# Mutating a minibinder against condensin complex subunit 1

The target is condensin complex subunit 1 from Aculeata (the stinging wasps, ants and bees), possibly just one domain of the protein. The site is a largely helical surface that mixes hydrophobic and charged side chains, and the binder is a helical miniprotein of 73 residues.

Target sequence: MESENNLNNLKENIEKKQSIEENKEKEEIIAIKRVINYLRHCLEFATELEIAIPMTEKLLFSTTATDAIESCTLLGIASKFGIVGSAIAIRDALFQVFHRDQSVRNNIAVVYKDLYLNKNENQKSKRQKALTCMRSLIDLLKELQPGQSQALTQLILIWYNNNDIDNEMLQVLWETFQ

Starting binder: MSDEEYEELPEKAREERRKLKELFAELAKMNNGGDPEKRRRLLKEIIRVASDIYDLVKEPAPFDPEIVRIFRR

Here is the predicted structure of the unmutated complex.
């Protein structure tokens, strides 16, 4: 009697523990499937941007200033996604720093500021933030064609005139290019 | 994030992808000789959609908390 009751209690505890573990495994599998499905949709979205890069890049060279502005902004977003071909296209956009229309020049400066200067490290010193941004700019410089390096110099001048560069960033730039 | 909000994320992303594809198709029809103002509005809508999707991808809140715990080991 007592032995039979103890065995039944043990069986019930084992079955309860197995059910809890099975439910946890089902929840983990469901969560993994949701993440995979979410990532698949993000990849399909990035693919739509990738397909559109050639058409968007042609608009960079449009005689219409709004085409040049909006296509540059879109390529900036594509670059944040890491889209194939966007790195080349956004480097080609850098020549917009020499555009006749100030709105075009200001827009490329804003797009590049978002890509290279907005390294938000709130828990780091201003110098460490500046060094991180400088490393990003050095990586950009390594990817530029020889003629594009003058455009980078003009971009930095535009940022300076817009007060987008703080004293620590100026110090790091001076140290790097002396 | 509720279960209902989490279940809606894939559907919202699917809807935005479908919209993006339609907008690019419309842009391609315009050629360089189309109405510049209509092209600007199309481009701005494309930018809005892409920005909204980027914000969803960038924010960790869309991920299931259990999966985030697993990947953060």
């Amino acid at each position: 009697m007592e032995s039979e009751n103890n065995l039944n209690n043990l069986k019930e505890n084992i079955e309860k523990k197995q059910s809890i573990e099975e439910n946890k495994e089902k929840e983990e599998i469901i969560a993994i499937k949701r993440v995979i499905n979410y990532l698949r949709h993000c990849l399909e979205f990035a693919t739509e941007l990738e397909i559109a890069i050639p058409m968007t890049e042609k608009l960079l060279f449009s005689t219409t200033a709004t085409d040049a502005i909006e296509s540059c902004t879109l390529l900036g977003i594509a670059s944040k996604f890491g889209i194939v071909g966007s790195a080349i296209a956004i480097r080609d956009a850098l020549f917009q720093v020499f555009h006749r229309d100030q709105s075009v020049r200001n827009n490329i400066a804003v797009v590049y500021k978002d890509l290279y200067l907005n390294k938000n490290e709130n828990q780091k010193s201003k110098r460490q933030k500046a060094l991180t941004c400088m490393r990003s700019l050095i990586d950009l410089l390594k990817e530029l064609q020889p003629g594009q390096s003058q455009a980078l110099t003009q971009l930095i001048l535009i940022w300076y005139n817009n007060n987008d560069i703080d004293n620590e960033m100026l110090q790091v730039l001076w140290e790097t290019f002396q | 994030m509720s279960d209902e909000e989490y279940e809606e994320l894939p559907e919202k992303a699917r809807e935005e992808r479908r919209k993006l594809k339609e907008l690019f198709a419309e842009l391609a029809k315009m050629n360089n000789g189309g109405d510049p103002e209509k092209r600007r509005r199309l481009l701005k809508e494309i930018i809005r959609v892409a920005s909204d999707i980027y914000d969803l991808v960038k924010e960790p809140a869309p991920f299931d908390p259990e999966i985030v715990r697993i990947f953060r080991r």

At the outset, the binder's first two helices cover a hydrophobic stretch that includes target F45, L49, M55 and L74, with salt bridges around it to target R34, E44, D67 and E70. All structures here, and all verdicts on whether binding rises, falls or holds, are computed rather than measured. Each step mutates the current lead and is compared with it.

## Step 1: Y to N at position 6

Binder Y6, in the first helix, rests against target R34. Changing it to N is predicted to be deleterious. N6 makes no persistent contact, probably because a short amide cannot cover the arginine as an aromatic ring can. The starting design remains the current lead.

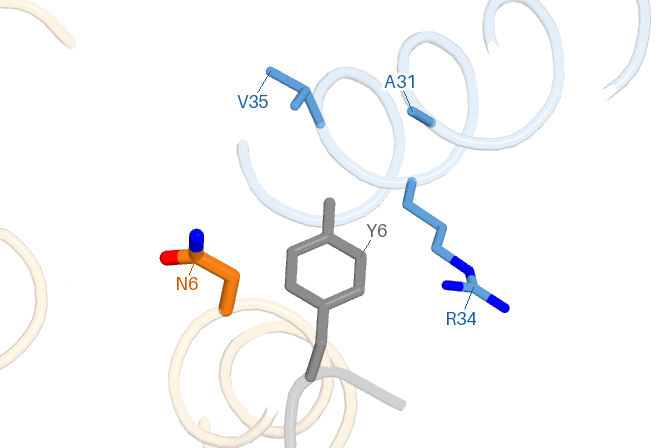
Y to N at position 6 near target A31, R34 and V35, with the old side chain gray, the new one orange and target residues blue. Dashes in these pictures mark polar contacts in a single prediction; the text follows the consensus of the predictions, so the two can differ.

## Step 2: L to K at position 20

L20, further along that helix, lies against target F45 and L49. With K here, the binder is predicted to bind more weakly, so L stays. K20 keeps F45 but loses L49, the binder shifts, and its R17 no longer packs against target E44 and F45. A charge is probably a poor fit for this hydrophobic patch.

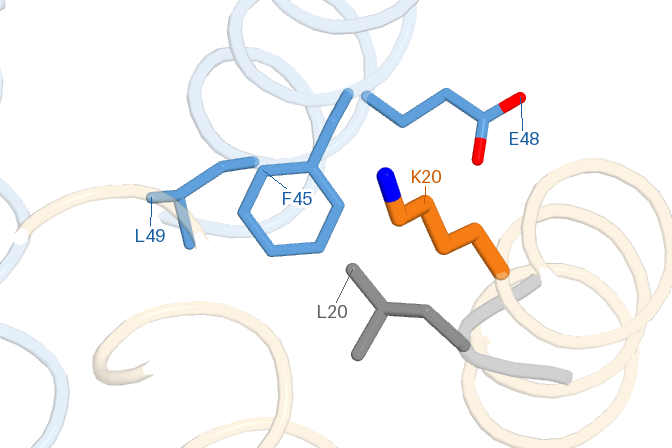
L to K at position 20, with target F45, E48 and L49.

## Step 3: A to V at position 13, L to Y at position 27, D to E at position 64

In the first helix, A13 grazes target H41 and L27 touches target M55, while loop residue D64 forms a salt bridge with target R34. Together the mutations are predicted to be strongly deleterious, and none is kept. The model cannot place this binder reliably. The tyrosine may crowd the interface, but no single mutation can be blamed.

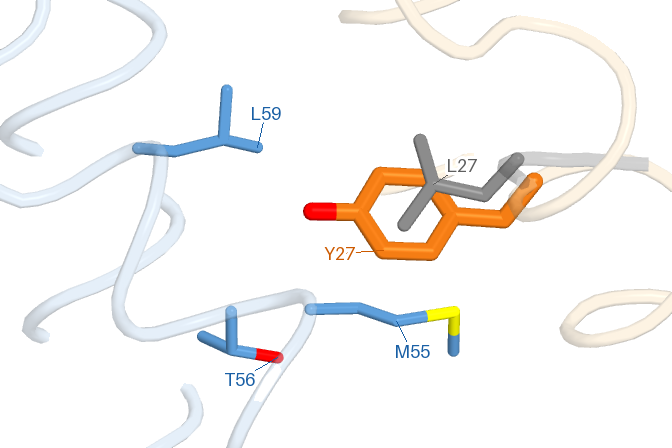
L to Y at position 27, with target M55, T56 and L59.

## Step 4: V to F at position 57

V57, late in the second helix, touches target C42 and hydrogen-bonds through its backbone to target Y38. The F variant is predicted to bind more tightly and becomes the current lead. F57 keeps that bond and packs against target Y38, H41, C42 and F45. The ring apparently fills an aromatic-lined space that valine leaves partly empty.

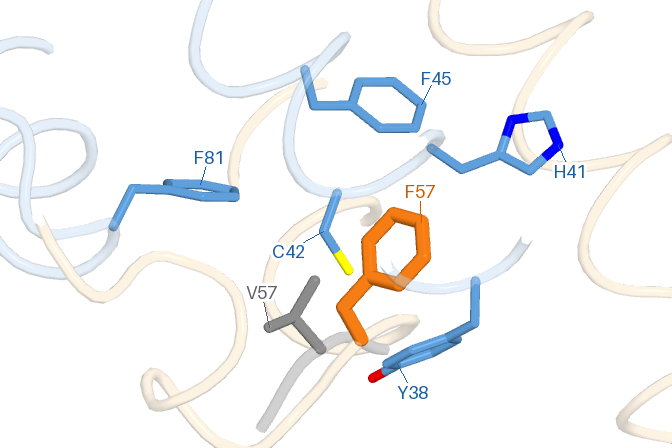
V to F at position 57, with target Y38, H41, C42, F45 and F81.

## Step 5: K to P at position 21, R to K at position 39, V to M at position 68

Binder K21 leans on target E48, binder R39 touches target L59 and pairs with D67, and binder V68 has no regular contact. The combination is predicted to bind much more weakly and is discarded. No trustworthy complex emerges. Proline within the first helix is a plausible culprit, since it breaks backbone hydrogen bonding, but it is not tested alone.

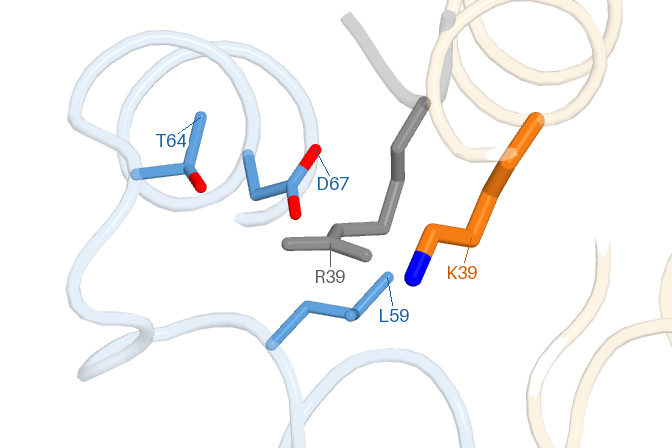
R to K at position 39, with target L59, T64 and D67.

## Step 6: Y to F at position 54, P to Q at position 60, F to A at position 71

Y54, in the second helix, contacts target K80 and F81. Binder P60 has no steady partner, and F71, in the third helix, touches target L39. The set is predicted to be neutral and is not carried forward. F54 and A71 retain those partners, Q60 reaches target Y38, and the binder shifts. The hydroxyl of Y54 looks dispensable, although opposing effects could be cancelling.

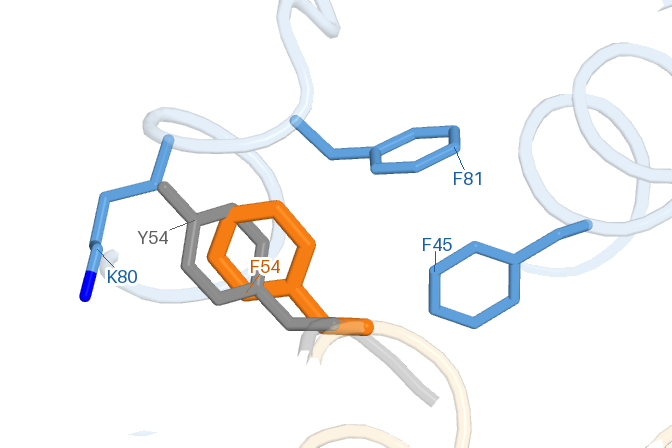
Y to F at position 54, with target F45, K80 and F81.

## Step 7: P to S at position 10

P10, in the first helix, only brushes target N37 and H41. Serine is predicted to be beneficial here and joins the current lead. S10 is still in only light contact, now with target Y38 as well, while binder Y6 moves from target R34 to V35. These contacts do not clearly explain the gain, though removing proline may let the helix settle more comfortably.

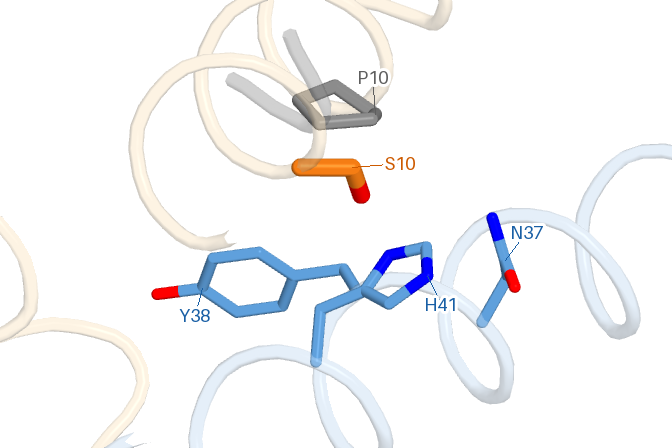
P to S at position 10, with target N37, Y38 and H41.

## Step 8: R to N at position 17, N to A at position 31, P to M at position 60

Binder R17 lies on target F45 and forms salt bridges with E44 and E48. Loop residue N31 has no lasting contact, and binder P60 now touches target Y38. The triple mutant is predicted to bind more tightly and takes over as the current lead.

N17 gives up the salt bridges but hydrogen-bonds to the backbone of target H41 while packing on E44 and F45. A31 meets target M55, and M60 stays against Y38. The binder shifts, returning its Y6 to target R34. A closer fit may outweigh the lost charge pairs, but the credit belongs to the three mutations jointly.

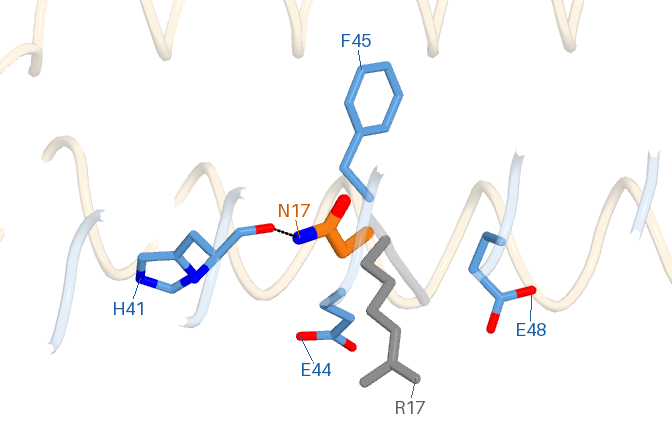
R to N at position 17, with target H41, E44, F45 and E48.

## Step 9: N to Q at position 17

N17 bonds to the backbone of target H41 and sits against E44 and F45. Lengthening it to Q leaves predicted binding about the same, so N stays. Q17 keeps the backbone bond and adds one to the H41 side chain, but loses the packing. The trade seems roughly even.

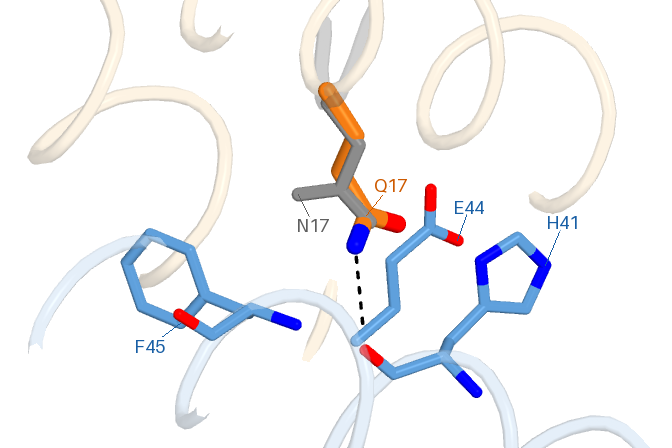
N to Q at position 17, with target H41, E44 and F45.

## Step 10: K to R at position 44

Binder K44, in the second helix, forms a salt bridge with target E70. The swap to R is predicted to be neutral and is not adopted. R44 makes the same bridge, so either basic side chain appears to serve.

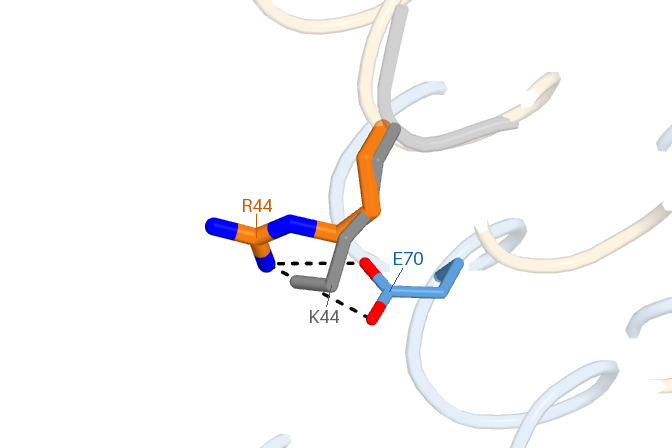
K to R at position 44, with target E70.

## Step 11: I to L at position 67

Binder I67, in the third helix, touches target A31 and V35 in the starting design but has no steady contact in the current lead. With L, predicted binding is essentially unchanged, and I stays. L67 also remains clear of the target, which probably explains the indifference.

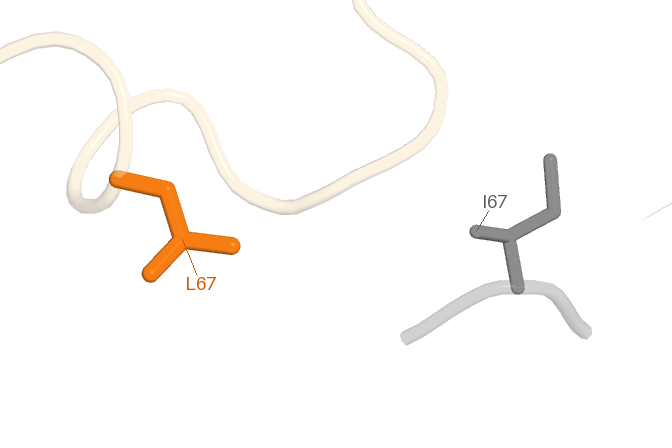
I to L at position 67, with the old binder overlaid on the new pose and no target residue close enough to draw.

## Step 12: F to R at position 71

Binder F71 likewise has no consistent target partner by now. Replacing it with R is predicted to be neutral, and the current lead stands. R71 finds no partner either, suggesting that this end of the binder contributes little to the interface.

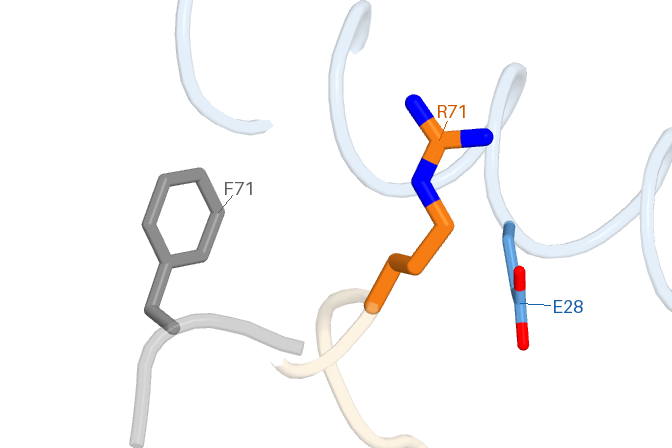
F to R at position 71 near target E28, with the old binder overlaid on the new pose.

## Step 13: A to V at position 50

A50, in the second helix, nestles against target F45 and I77. The V variant is predicted to bind about as well and is set aside. V50 touches F45 but not I77, and binder Y54 loses target K80. The extra bulk seems tolerated without improving the fit.

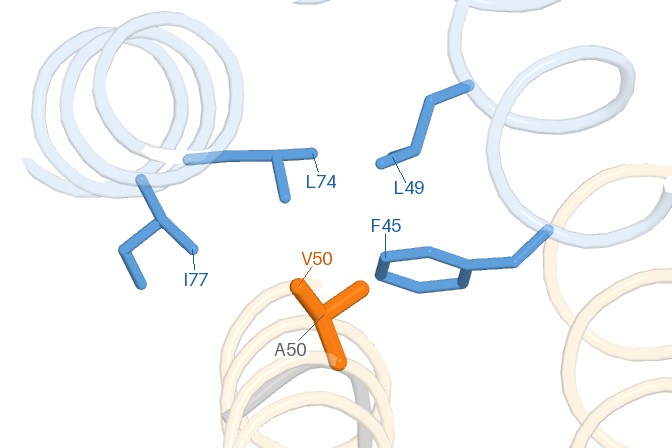
A to V at position 50, with target F45, L49, L74 and I77.

## Step 14: L to V at position 27

L27 now contacts both target M55 and L59. Shortening it to V is predicted to be neutral, so L remains. V27 reaches only M55, but binder F24 gains contact with that methionine, perhaps compensating.

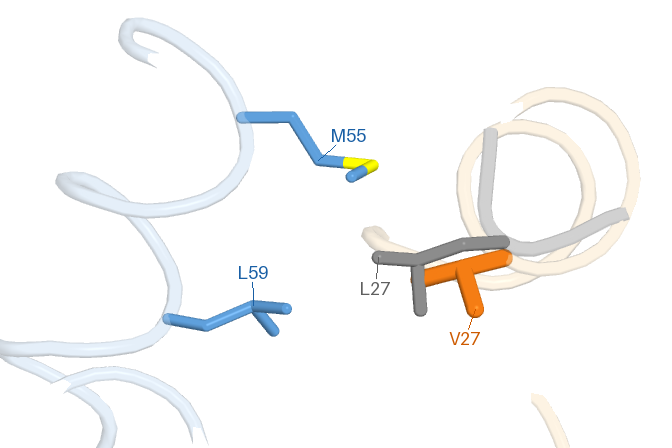
L to V at position 27, with target M55 and L59.

## Step 15: A to I at position 61

A61, in the loop after the second helix, touches target Y38. Isoleucine makes no appreciable difference to predicted binding and is not kept. I61 touches the same tyrosine and nothing new, so its added carbons probably bury little.

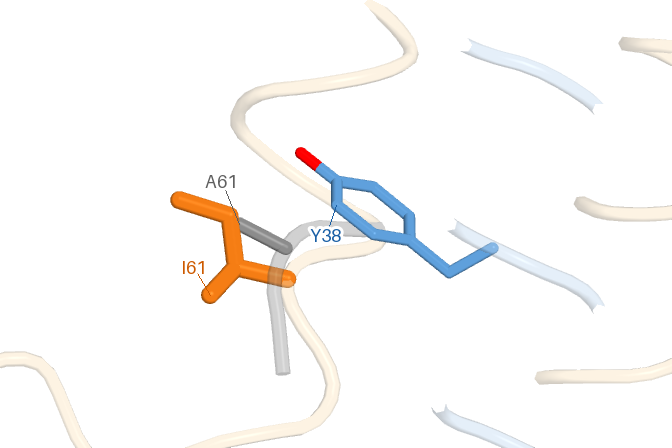
A to I at position 61, with target Y38.

## Step 16: Y to R at position 6, S to K at position 10, A to F at position 28

In the current lead, Y6 packs against target R34 and N37 and hydrogen-bonds to N37 and the backbone of R34 and Y38. S10 hydrogen-bonds to target N37 and H41, and binder A28 skims target M55. This variant is predicted to bind far more weakly and is dropped.

R6 has no stable contact, and K10 merely rests on target Y38. F28 gains target I51, A52 and M55, but the binder shifts and its M1 and D3 let go of target R34. Losing the hydrogen-bond network while adding positive charge near R34 is a likely cause, consistent with step 1, though the large F28 may also displace the helix.

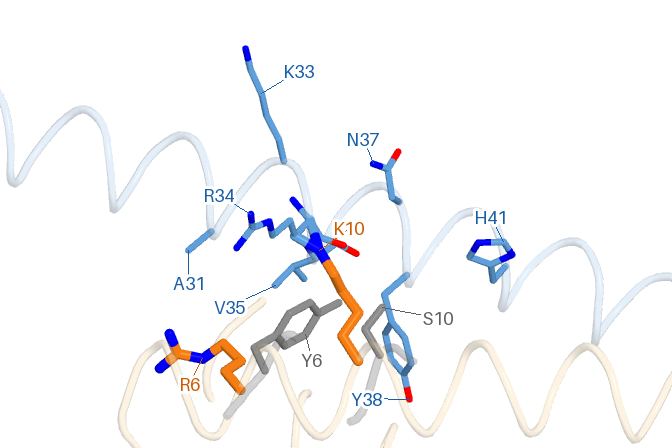
Y to R at position 6 and S to K at position 10, with target residues including R34, N37, Y38 and H41.

## Step 17: K to N at position 44

Binder K44 still pairs with target E70. Mutation to N is predicted to be neutral, and K is retained. N44 replaces the salt bridge with a hydrogen bond to E70. Taken with step 10, this suggests that a polar partner suffices, charged or not.

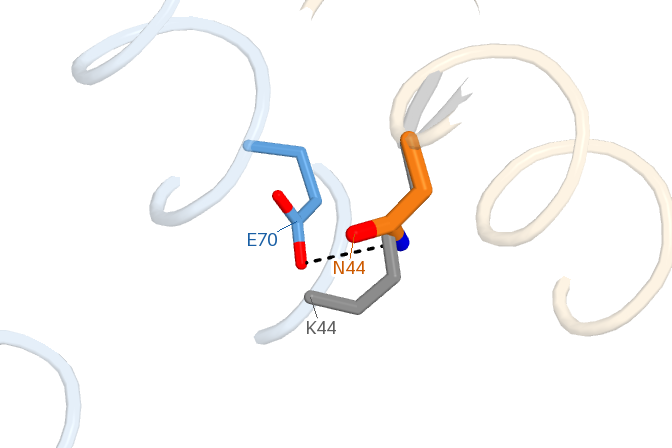
K to N at position 44, with target E70.

## What the predictions favor

The best design is the one from step 8. It carries P to S at position 10, R to N at position 17, N to A at position 31, V to F at position 57 and P to M at position 60. It is predicted to bind far more tightly than the starting design, with a confidently modelled interface.

Final binder: MSDEEYEELSEKAREENRKLKELFAELAKMANGGDPEKRRRLLKEIIRVASDIYDLFKEMAPFDPEIVRIFRR

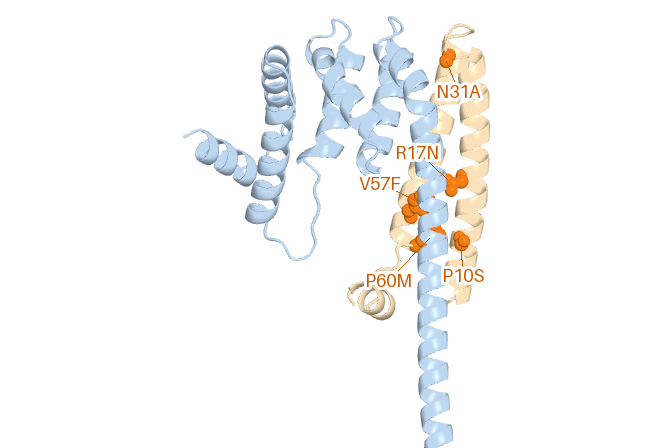
The final complex, with the target pale blue, the binder pale orange and side chains that differ from the start as orange spheres.

The predictions favor a hydrophobic center, with an aromatic ring at binder position 57 among target Y38, H41, C42, F45 and F81, and leucine at position 20 against target F45. Binder F24, L43, I46 and I47 cover the patch around target L49, L59 and L74, though these positions are never varied. Modest hydrophobic side chains suit positions 27 and 50, and either Y or F appears acceptable at 54.

Beside target R34, N37 and H41, the models favor tyrosine at binder position 6 and a small polar serine at 10, and accept either amide at 17. At position 44, K, R and N all engage target E70. Extra bulk at 50 or 61 and the swaps tried in the third helix bring no predicted gain.

The changes to avoid are losing the tyrosine at position 6 and putting lysine at 20. Proline within the first helix, large aromatics at 27 or 28 and added positive charge near target R34 also warrant caution, although the large predicted losses involving them all come from combined mutations.